# An antibody Fv against a Parcubacteria methyltransferase

The target is methylated-DNA--protein-cysteine methyltransferase from the Parcubacteria group, possibly a single domain of it.

Target sequence: MSRRLQTPEHAFASAVTEVVRSLSRGETVSYAEVARRAGYSGAARAVGSLMRKNHDPSVPCHRVIRSDGRCGEYNGGGEQKKAERLEQEGIALGMRIVAGQKTWYIKQSIV

Starting Fv, numbered sequentially along each chain: VH: EVQLQQSGPVLVKPGASVKISCKASGYTFTTYPMHWVRQSNGKSLEWIGRIFPGRGRTSYKHNFKDKASLTVDKSSSTAYMELHSLTSEDSAVYYCARANFEYWGQGTTLTVSS VL: QAVVTQESALTTSPGETVTLTCRSSTGALADFLFPNWVQEKPDHLFTGLIAGTSERLPGVPARFSGSLIGDKAALTITGAQTEDEAIYFCALQDFLTTVFGGGTKLTVL

All structures and effects on binding described here are computed predictions, not measurements.

## CDR-H1 and target Arg37

The first design makes VH P33E, replacing a CDR-H1 proline that only grazes target Arg37 and Ala38. It ranks far worse than the starting Fv, which remains the baseline. The complex can no longer be modelled reliably. A nearby arginine might seem to invite glutamate, but proline also restrains the backbone, and the loop may depend on that shape.

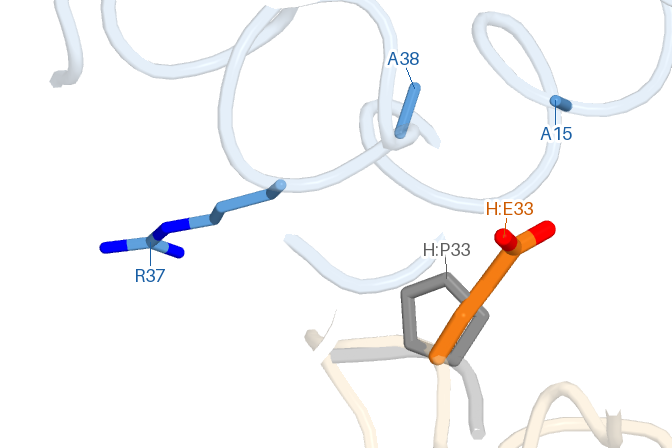
VH P33E near target Ala15, Arg37 and Ala38, with the old side chain in gray, the new one in orange and target residues in blue. Each close-up shows one of several predicted models, with close polar atoms joined by dashes; the description keeps to bonds found in a majority of the models.

Next, VH Y32Q is paired with VL L57F. VH Tyr32 rests against target Arg37, while VL Leu57 in CDR-L2 makes no lasting contact. The pair is predicted to diminish binding sharply and is dropped. Again no dependable pose emerges. Losing a flat ring against arginine is a plausible cause, though the two mutations cannot be separated.

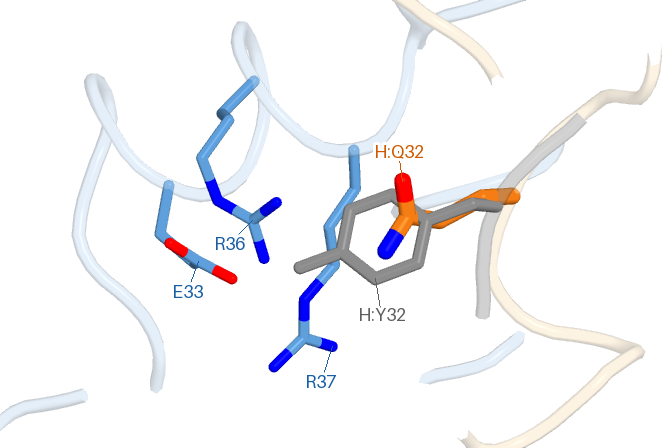
VH Y32Q with target Glu33, Arg36 and Arg37.

VH Y32E changes the same tyrosine, this time alongside VL E55S. In CDR-L2, VL Glu55 forms a salt bridge with target Arg36 and a hydrogen bond to the target's Gly42 backbone. This design scores far below the baseline. In a shifted pose, VH Glu32 takes over the salt bridge and VL Ser55 bonds to the backbone of target Ser41. VH Arg98 also ends up near target Arg36, so repulsion may offset the relocated charge pair.

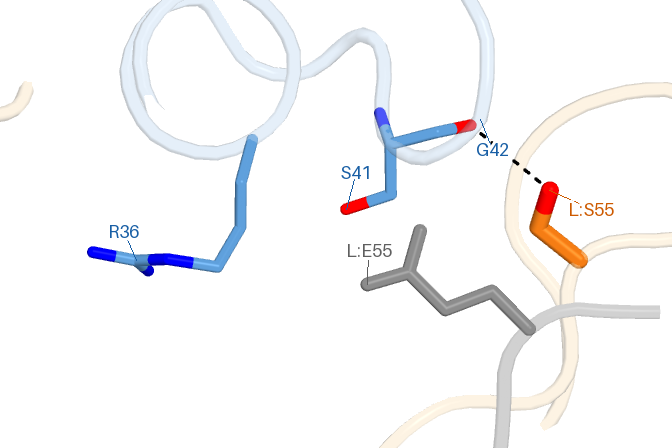
VL E55S with target Arg36, Ser41 and Gly42.

## CDR-H2 and the VL loops

The following design combines VH R55S and VL F34Y. VH Arg55 in CDR-H2 makes a salt bridge with target Glu18 but lies close to target Arg21, and VL Phe34 in CDR-L1 leans on target Tyr40 and Ala43. The design ranks better and becomes the baseline.

The pose adjusts, costing VL Glu55 its bond to target Gly42. VH Ser55 hydrogen-bonds to target Glu18, while VL Tyr34 stays against target Tyr40 and adds a bond to the target's Ser41 backbone. Relief of charge repulsion, the added hydroxyl or both could account for the gain.

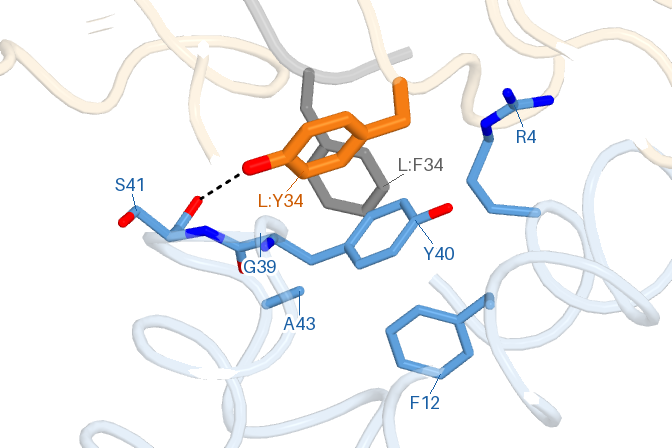
VL F34Y with target residues including Tyr40, Ser41 and Ala43.

VH Y32Q now appears with VL F95N. In this baseline, VH Tyr32 lies against target Arg36 and Arg37, and VL Phe95 in CDR-L3 contacts target His10 and shares a backbone hydrogen bond with target Ala11. Predicted binding is much weaker, so neither mutation stays. As the pose moves, VH Gln32 retains only target Arg37, and VL Asn95 merely brushes target Pro8 and Ala11. Trading both rings for amides probably gives up too much contact surface.

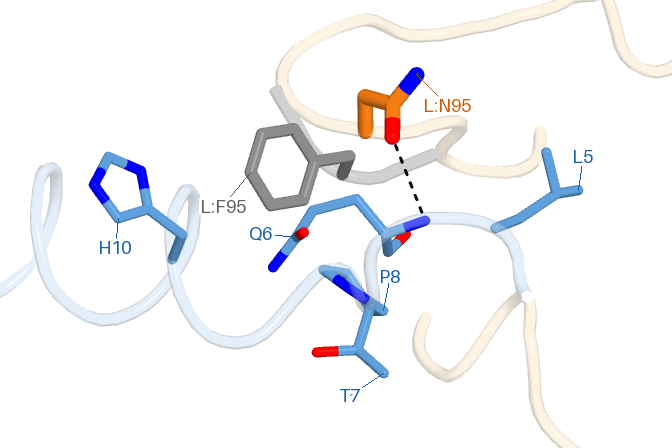
VL F95N with target Gln6, Thr7, Pro8 and His10.

VH F52I, made alone, replaces a CDR-H2 ring that sits on helical target residues Ala15 and Glu18. It ranks far worse. VH Ile52 hardly reaches target Glu18, and in the altered pose VH Asn100 loses its bond to the target's Ser41 side chain. Isoleucine is hydrophobic too, but its short, branched shape seems unable to span the gap.

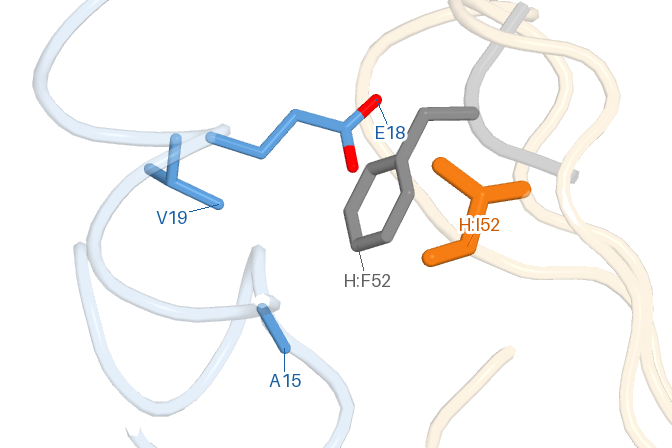
VH F52I with target Ala15, Glu18 and Val19.

Another design joins VH P33Q to VL A51L. VH Pro33 skims target Arg37 and Ala38, and the framework residue VL Ala51 lightly touches target Ser41. Together they are expected to hurt badly, and the baseline stands. VH Gln33 bonds to the target's Ala38 backbone and VL Leu51 adds little, while the pose shifts and VL Tyr34 leaves target Tyr40. As with glutamate, losing the proline's rigidity may be costly, although the leucine could share the blame.

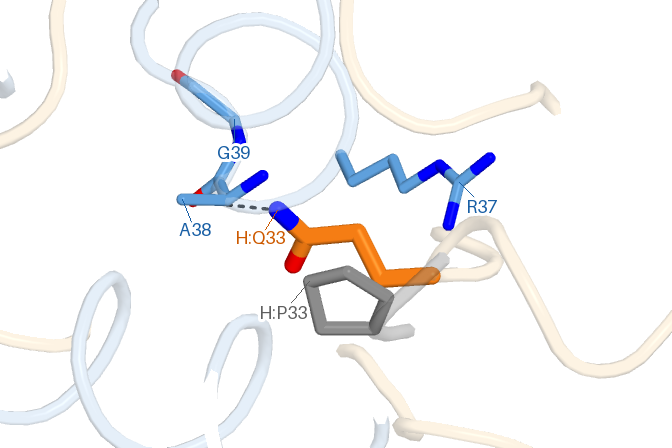
VH P33Q with target Arg37, Ala38 and Gly39.

VH F52W enlarges the ring on target Ala15 and Glu18, while VL F95S removes the ring beside target His10 and Ala11. The combination scores below the baseline and is set aside. In a changed pose, VH Trp52 extends its contacts to target Val19 and Ala38, but VL Ser95 only grazes the target's N-terminal segment. The lost VL ring may outweigh the broader VH contact; tryptophan's own effect is unknown.

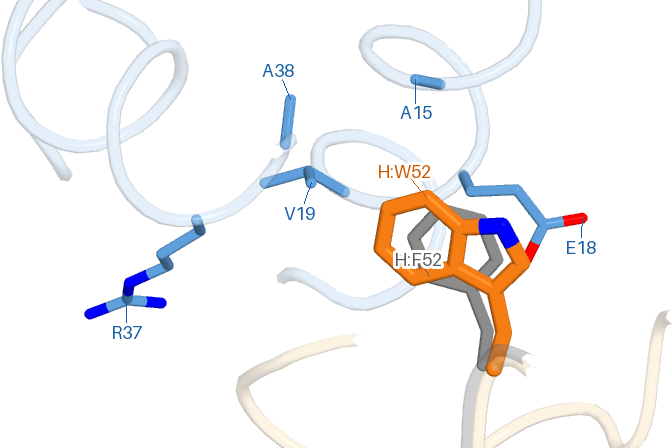
VH F52W with target Ala15, Glu18, Val19 and Ala38.

## CDR-H3 and the surrounding loops

VH N100Y comes with VL L96T. VH Asn100 in CDR-H3 hydrogen-bonds to the target backbone at Arg36, Tyr40 and Ser41, and to the Ser41 side chain. VL Leu96 in CDR-L3 touches target His10. The design ranks far worse, and its placement on the target is uncertain. A small amide can both donate and accept hydrogen bonds within a tight turn, which a bulky tyrosine is unlikely to reproduce. The threonine's share is unresolved.

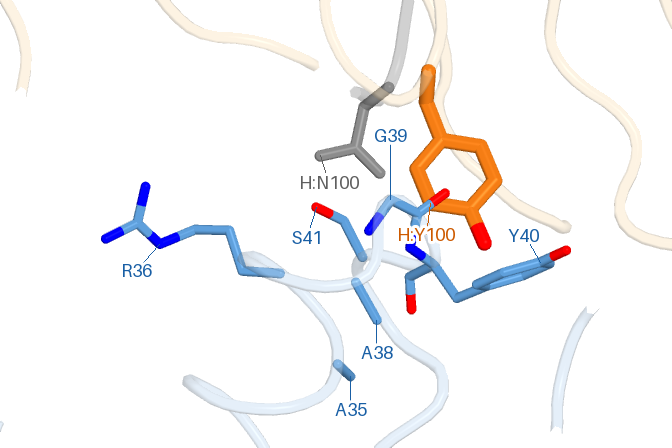
VH N100Y laid onto the baseline pose, with target Arg36, Gly39, Tyr40 and Ser41.

VH Y32F takes the hydroxyl off the ring facing target Arg36 and Arg37. Its partner, VL Y34E, replaces the tyrosine that contacts target Tyr40 and the Ser41 backbone. This Fv is predicted to bind more weakly and is not kept. VH Phe32 preserves both arginine contacts, whereas the pose shifts and VL Glu34 lies against target Gly42 and Ala43. A charge with no partner is a likely liability there, though the missing VH hydroxyl may matter too.

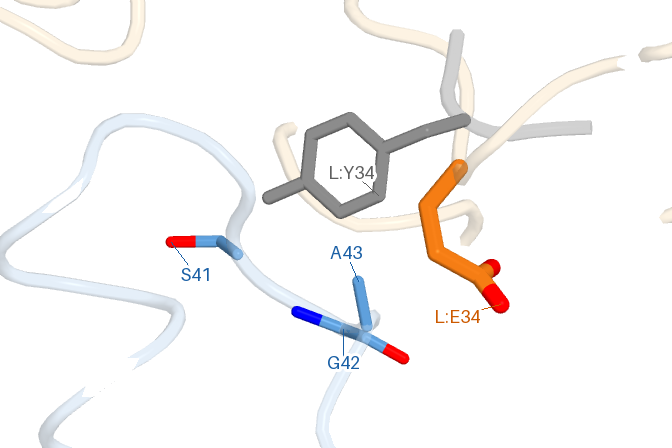
VL Y34E with target Ser41, Gly42 and Ala43, the old binder laid onto the new pose.

VH G54R in CDR-H2 and VH F101Y in CDR-H3 both alter residues with no steady hold on the target. The pair is predicted to boost binding and forms the new baseline.

VH Arg54 reaches target Ser22, while VH Tyr101 still makes no regular contact. The pose resettles: VH Arg50 bonds to target Tyr40, VL Phe95 meets target Pro8, and VH Arg57 moves away from the like charge of target Arg21, although VL Tyr34 leaves target Tyr40. The benefit may come from this rearrangement, and neither mutation can be credited alone.

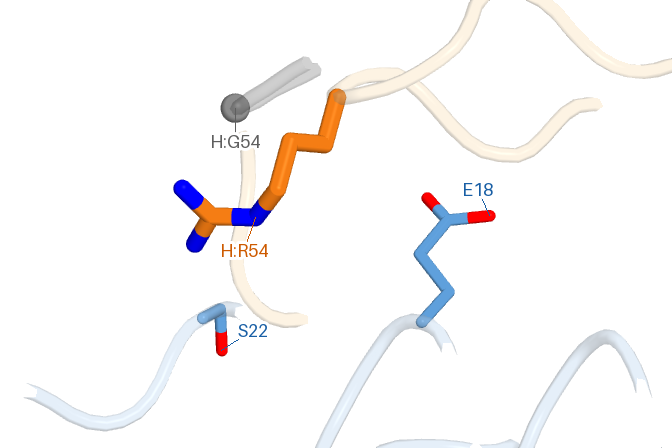
VH G54R with target Glu18 and Ser22.

## Around the target's Arg36–Gly42 stretch

VH R50G removes the CDR-H2 side chain that bonds to target Tyr40, and VH A99K lengthens a CDR-H3 residue just brushing target Arg36 and Gly39. The design falls far below the baseline in score. No convincing pose is found. Besides the lost bond, a lysine beside target Arg36 could bring both crowding and repulsion.

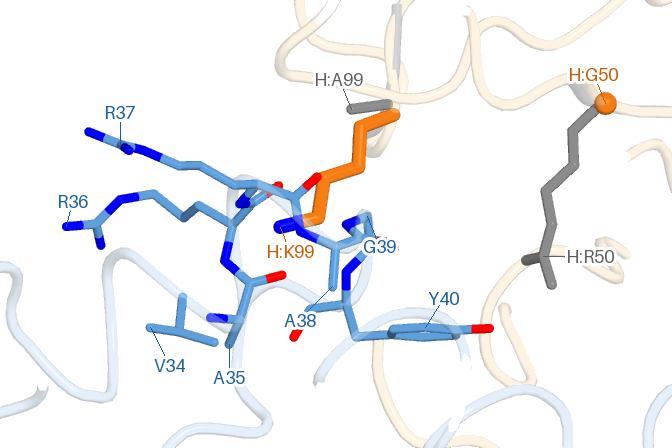
VH A99K and VH R50G laid onto the baseline pose, with target Arg36, Gly39 and Tyr40.

In CDR-L2, VL G52L is combined with VL E55L. VL Gly52 sits at the edge of contact with target Ser41 and Gly42, and VL Glu55 holds the salt bridge to target Arg36. Binding is predicted to diminish greatly, so both are discarded. The Fv has no well-defined position on the target. Leucine cannot pair with arginine's charge, and a side chain in place of the glycine may obstruct the target loop.

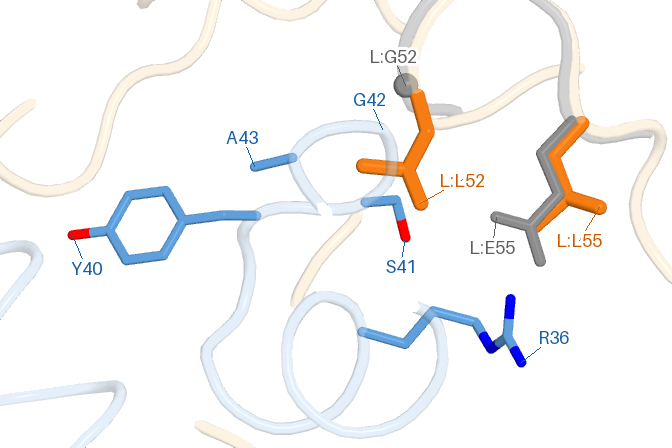
VL E55L and VL G52L laid onto the baseline pose, with target Arg36, Ser41 and Gly42.

VH T31H changes a CDR-H1 threonine resting on target Arg37, while VH R50S shortens the arginine bonded to target Tyr40. This design ranks worse. VH His31 keeps target Arg37, touches target Ser22 and bonds to target Glu27, but VH Ser50 loses contact. The shifted pose also pulls VH Pro33 off target Ala38 and VH Phe52 off target Ala15. New contacts at the rim apparently fail to repay these central losses.

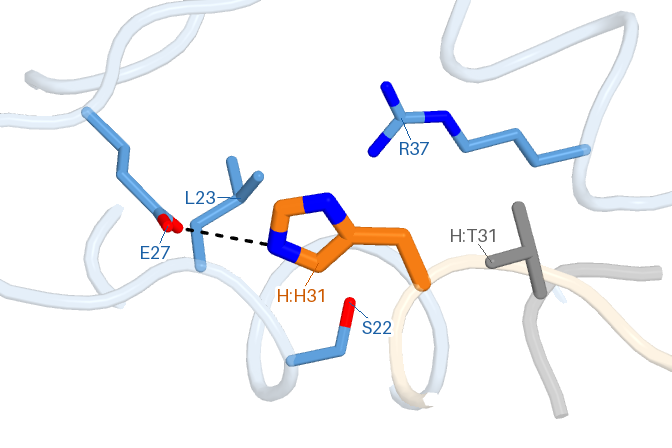
VH T31H with target Ser22, Glu27 and Arg37.

VH R54M and VH N100P replace the arginine on target Ser22 and the asparagine bonded along the target loop. They are expected to hurt severely, leaving the baseline unchanged. VH Met54 still meets target Ser22, but VH Pro100 only leans on target Arg36, and VH Arg50 loses target Tyr40 as the pose moves. Proline cannot donate hydrogen bonds, making the vanished asparagine network the likelier cause.

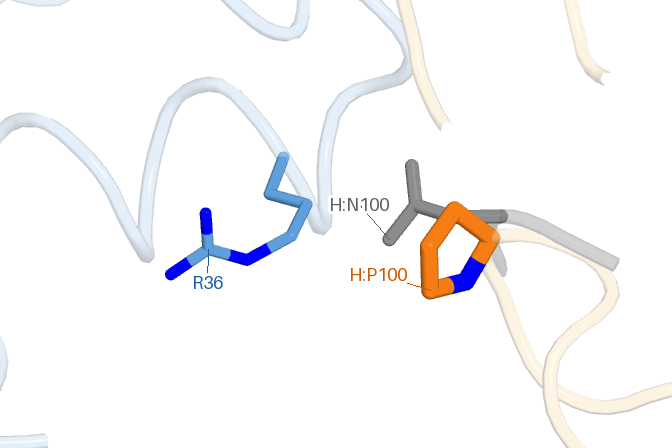
VH N100P with target Arg36, the old binder laid onto the new pose.

## CDR-H2 and CDR-L1

VH F52R, a single mutation, replaces the ring that now rests on target Ala15. It scores above the baseline and is carried forward.

VH Arg52 hydrogen-bonds to target Tyr40 and the target's Ala38 backbone. VH Tyr32 gains a bond to target Glu33 and VL Leu96 meets target Ala11, while VH Ser55 gives up a backbone bond to target Glu18. This position seems to reward reach and polar bonding: isoleucine falls short, tryptophan touches target Ala38 without bonding, and arginine both reaches and bonds.

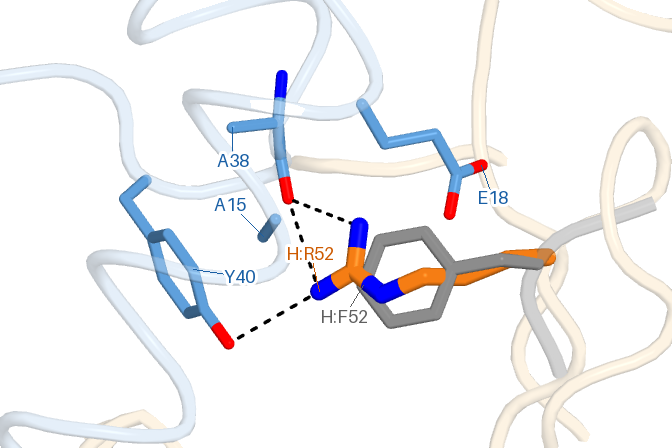
VH F52R with target Ala15, Glu18, Ala38 and Tyr40.

VL L29V and VL A30T alter CDR-L1 residues that have no persistent target contact. The design ranks worse and is dropped. Neither new residue engages the target, and VH Arg57 even gains a bond to target Ser14, so the contacts do not explain the result.

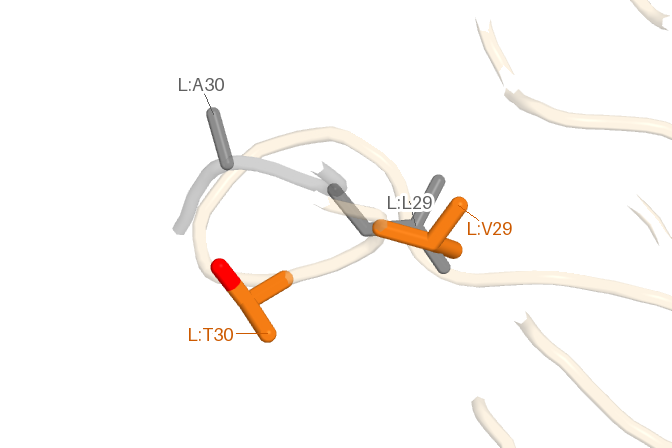
VL L29V and VL A30T, with no target residue close enough to be drawn.

## What this target wants

The best design carries VH F52R, G54R, R55S and F101Y, plus VL F34Y. It ranks far better than the starting Fv, and its interface is modelled with confidence.

Final Fv: VH: EVQLQQSGPVLVKPGASVKISCKASGYTFTTYPMHWVRQSNGKSLEWIGRIRPRSGRTSYKHNFKDKASLTVDKSSSTAYMELHSLTSEDSAVYYCARANYEYWGQGTTLTVSS VL: QAVVTQESALTTSPGETVTLTCRSSTGALADFLYPNWVQEKPDHLFTGLIAGTSERLPGVPARFSGSLIGDKAALTITGAQTEDEAIYFCALQDFLTTVFGGGTKLTVL

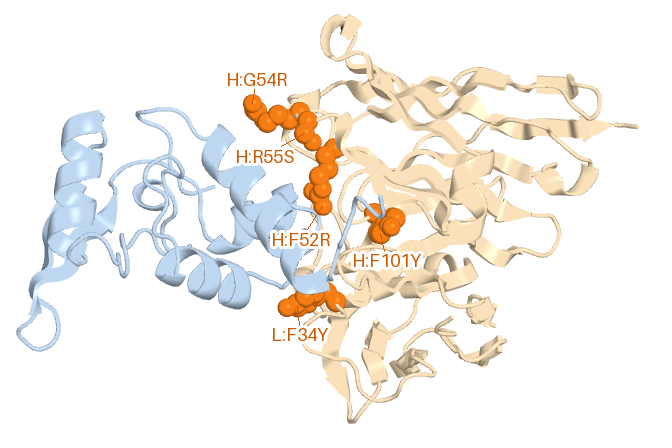
The final complex, with the target in pale blue, the binder in pale orange and side chains that differ from the start as orange spheres.

The predictions favor hydrogen bonds to the target's Arg36–Ser41 stretch, especially its backbone. These come from a compact amide at VH Asn100, long donors at VH Arg50 and Arg52, and VL Gln93, which bonds to target Gly39. Target Arg36 suits the acidic VL Glu55, and target Arg36 and Arg37 suit the ring of VH Tyr32, next to rigid VH Pro33.

On the target's Glu18–Ser22 helix face, the favored combination is a small, neutral VH Ser55 and a long VH Arg54. Nonpolar VL Phe95 and Leu96 cover the region around target Pro8, Ala11 and Phe12, while VL Tyr34 ends up against target Gly42 and Ala43.

The predictions argue against a short, branched residue at VH position 52 and glutamate at VH position 33. With less certainty, since these mutations come in pairs, they also discourage replacing VH Asn100, VH Arg50 or VL Glu55, removing interface rings without supplying new bonds, and crowding the target loop or bringing positive charge near its arginines.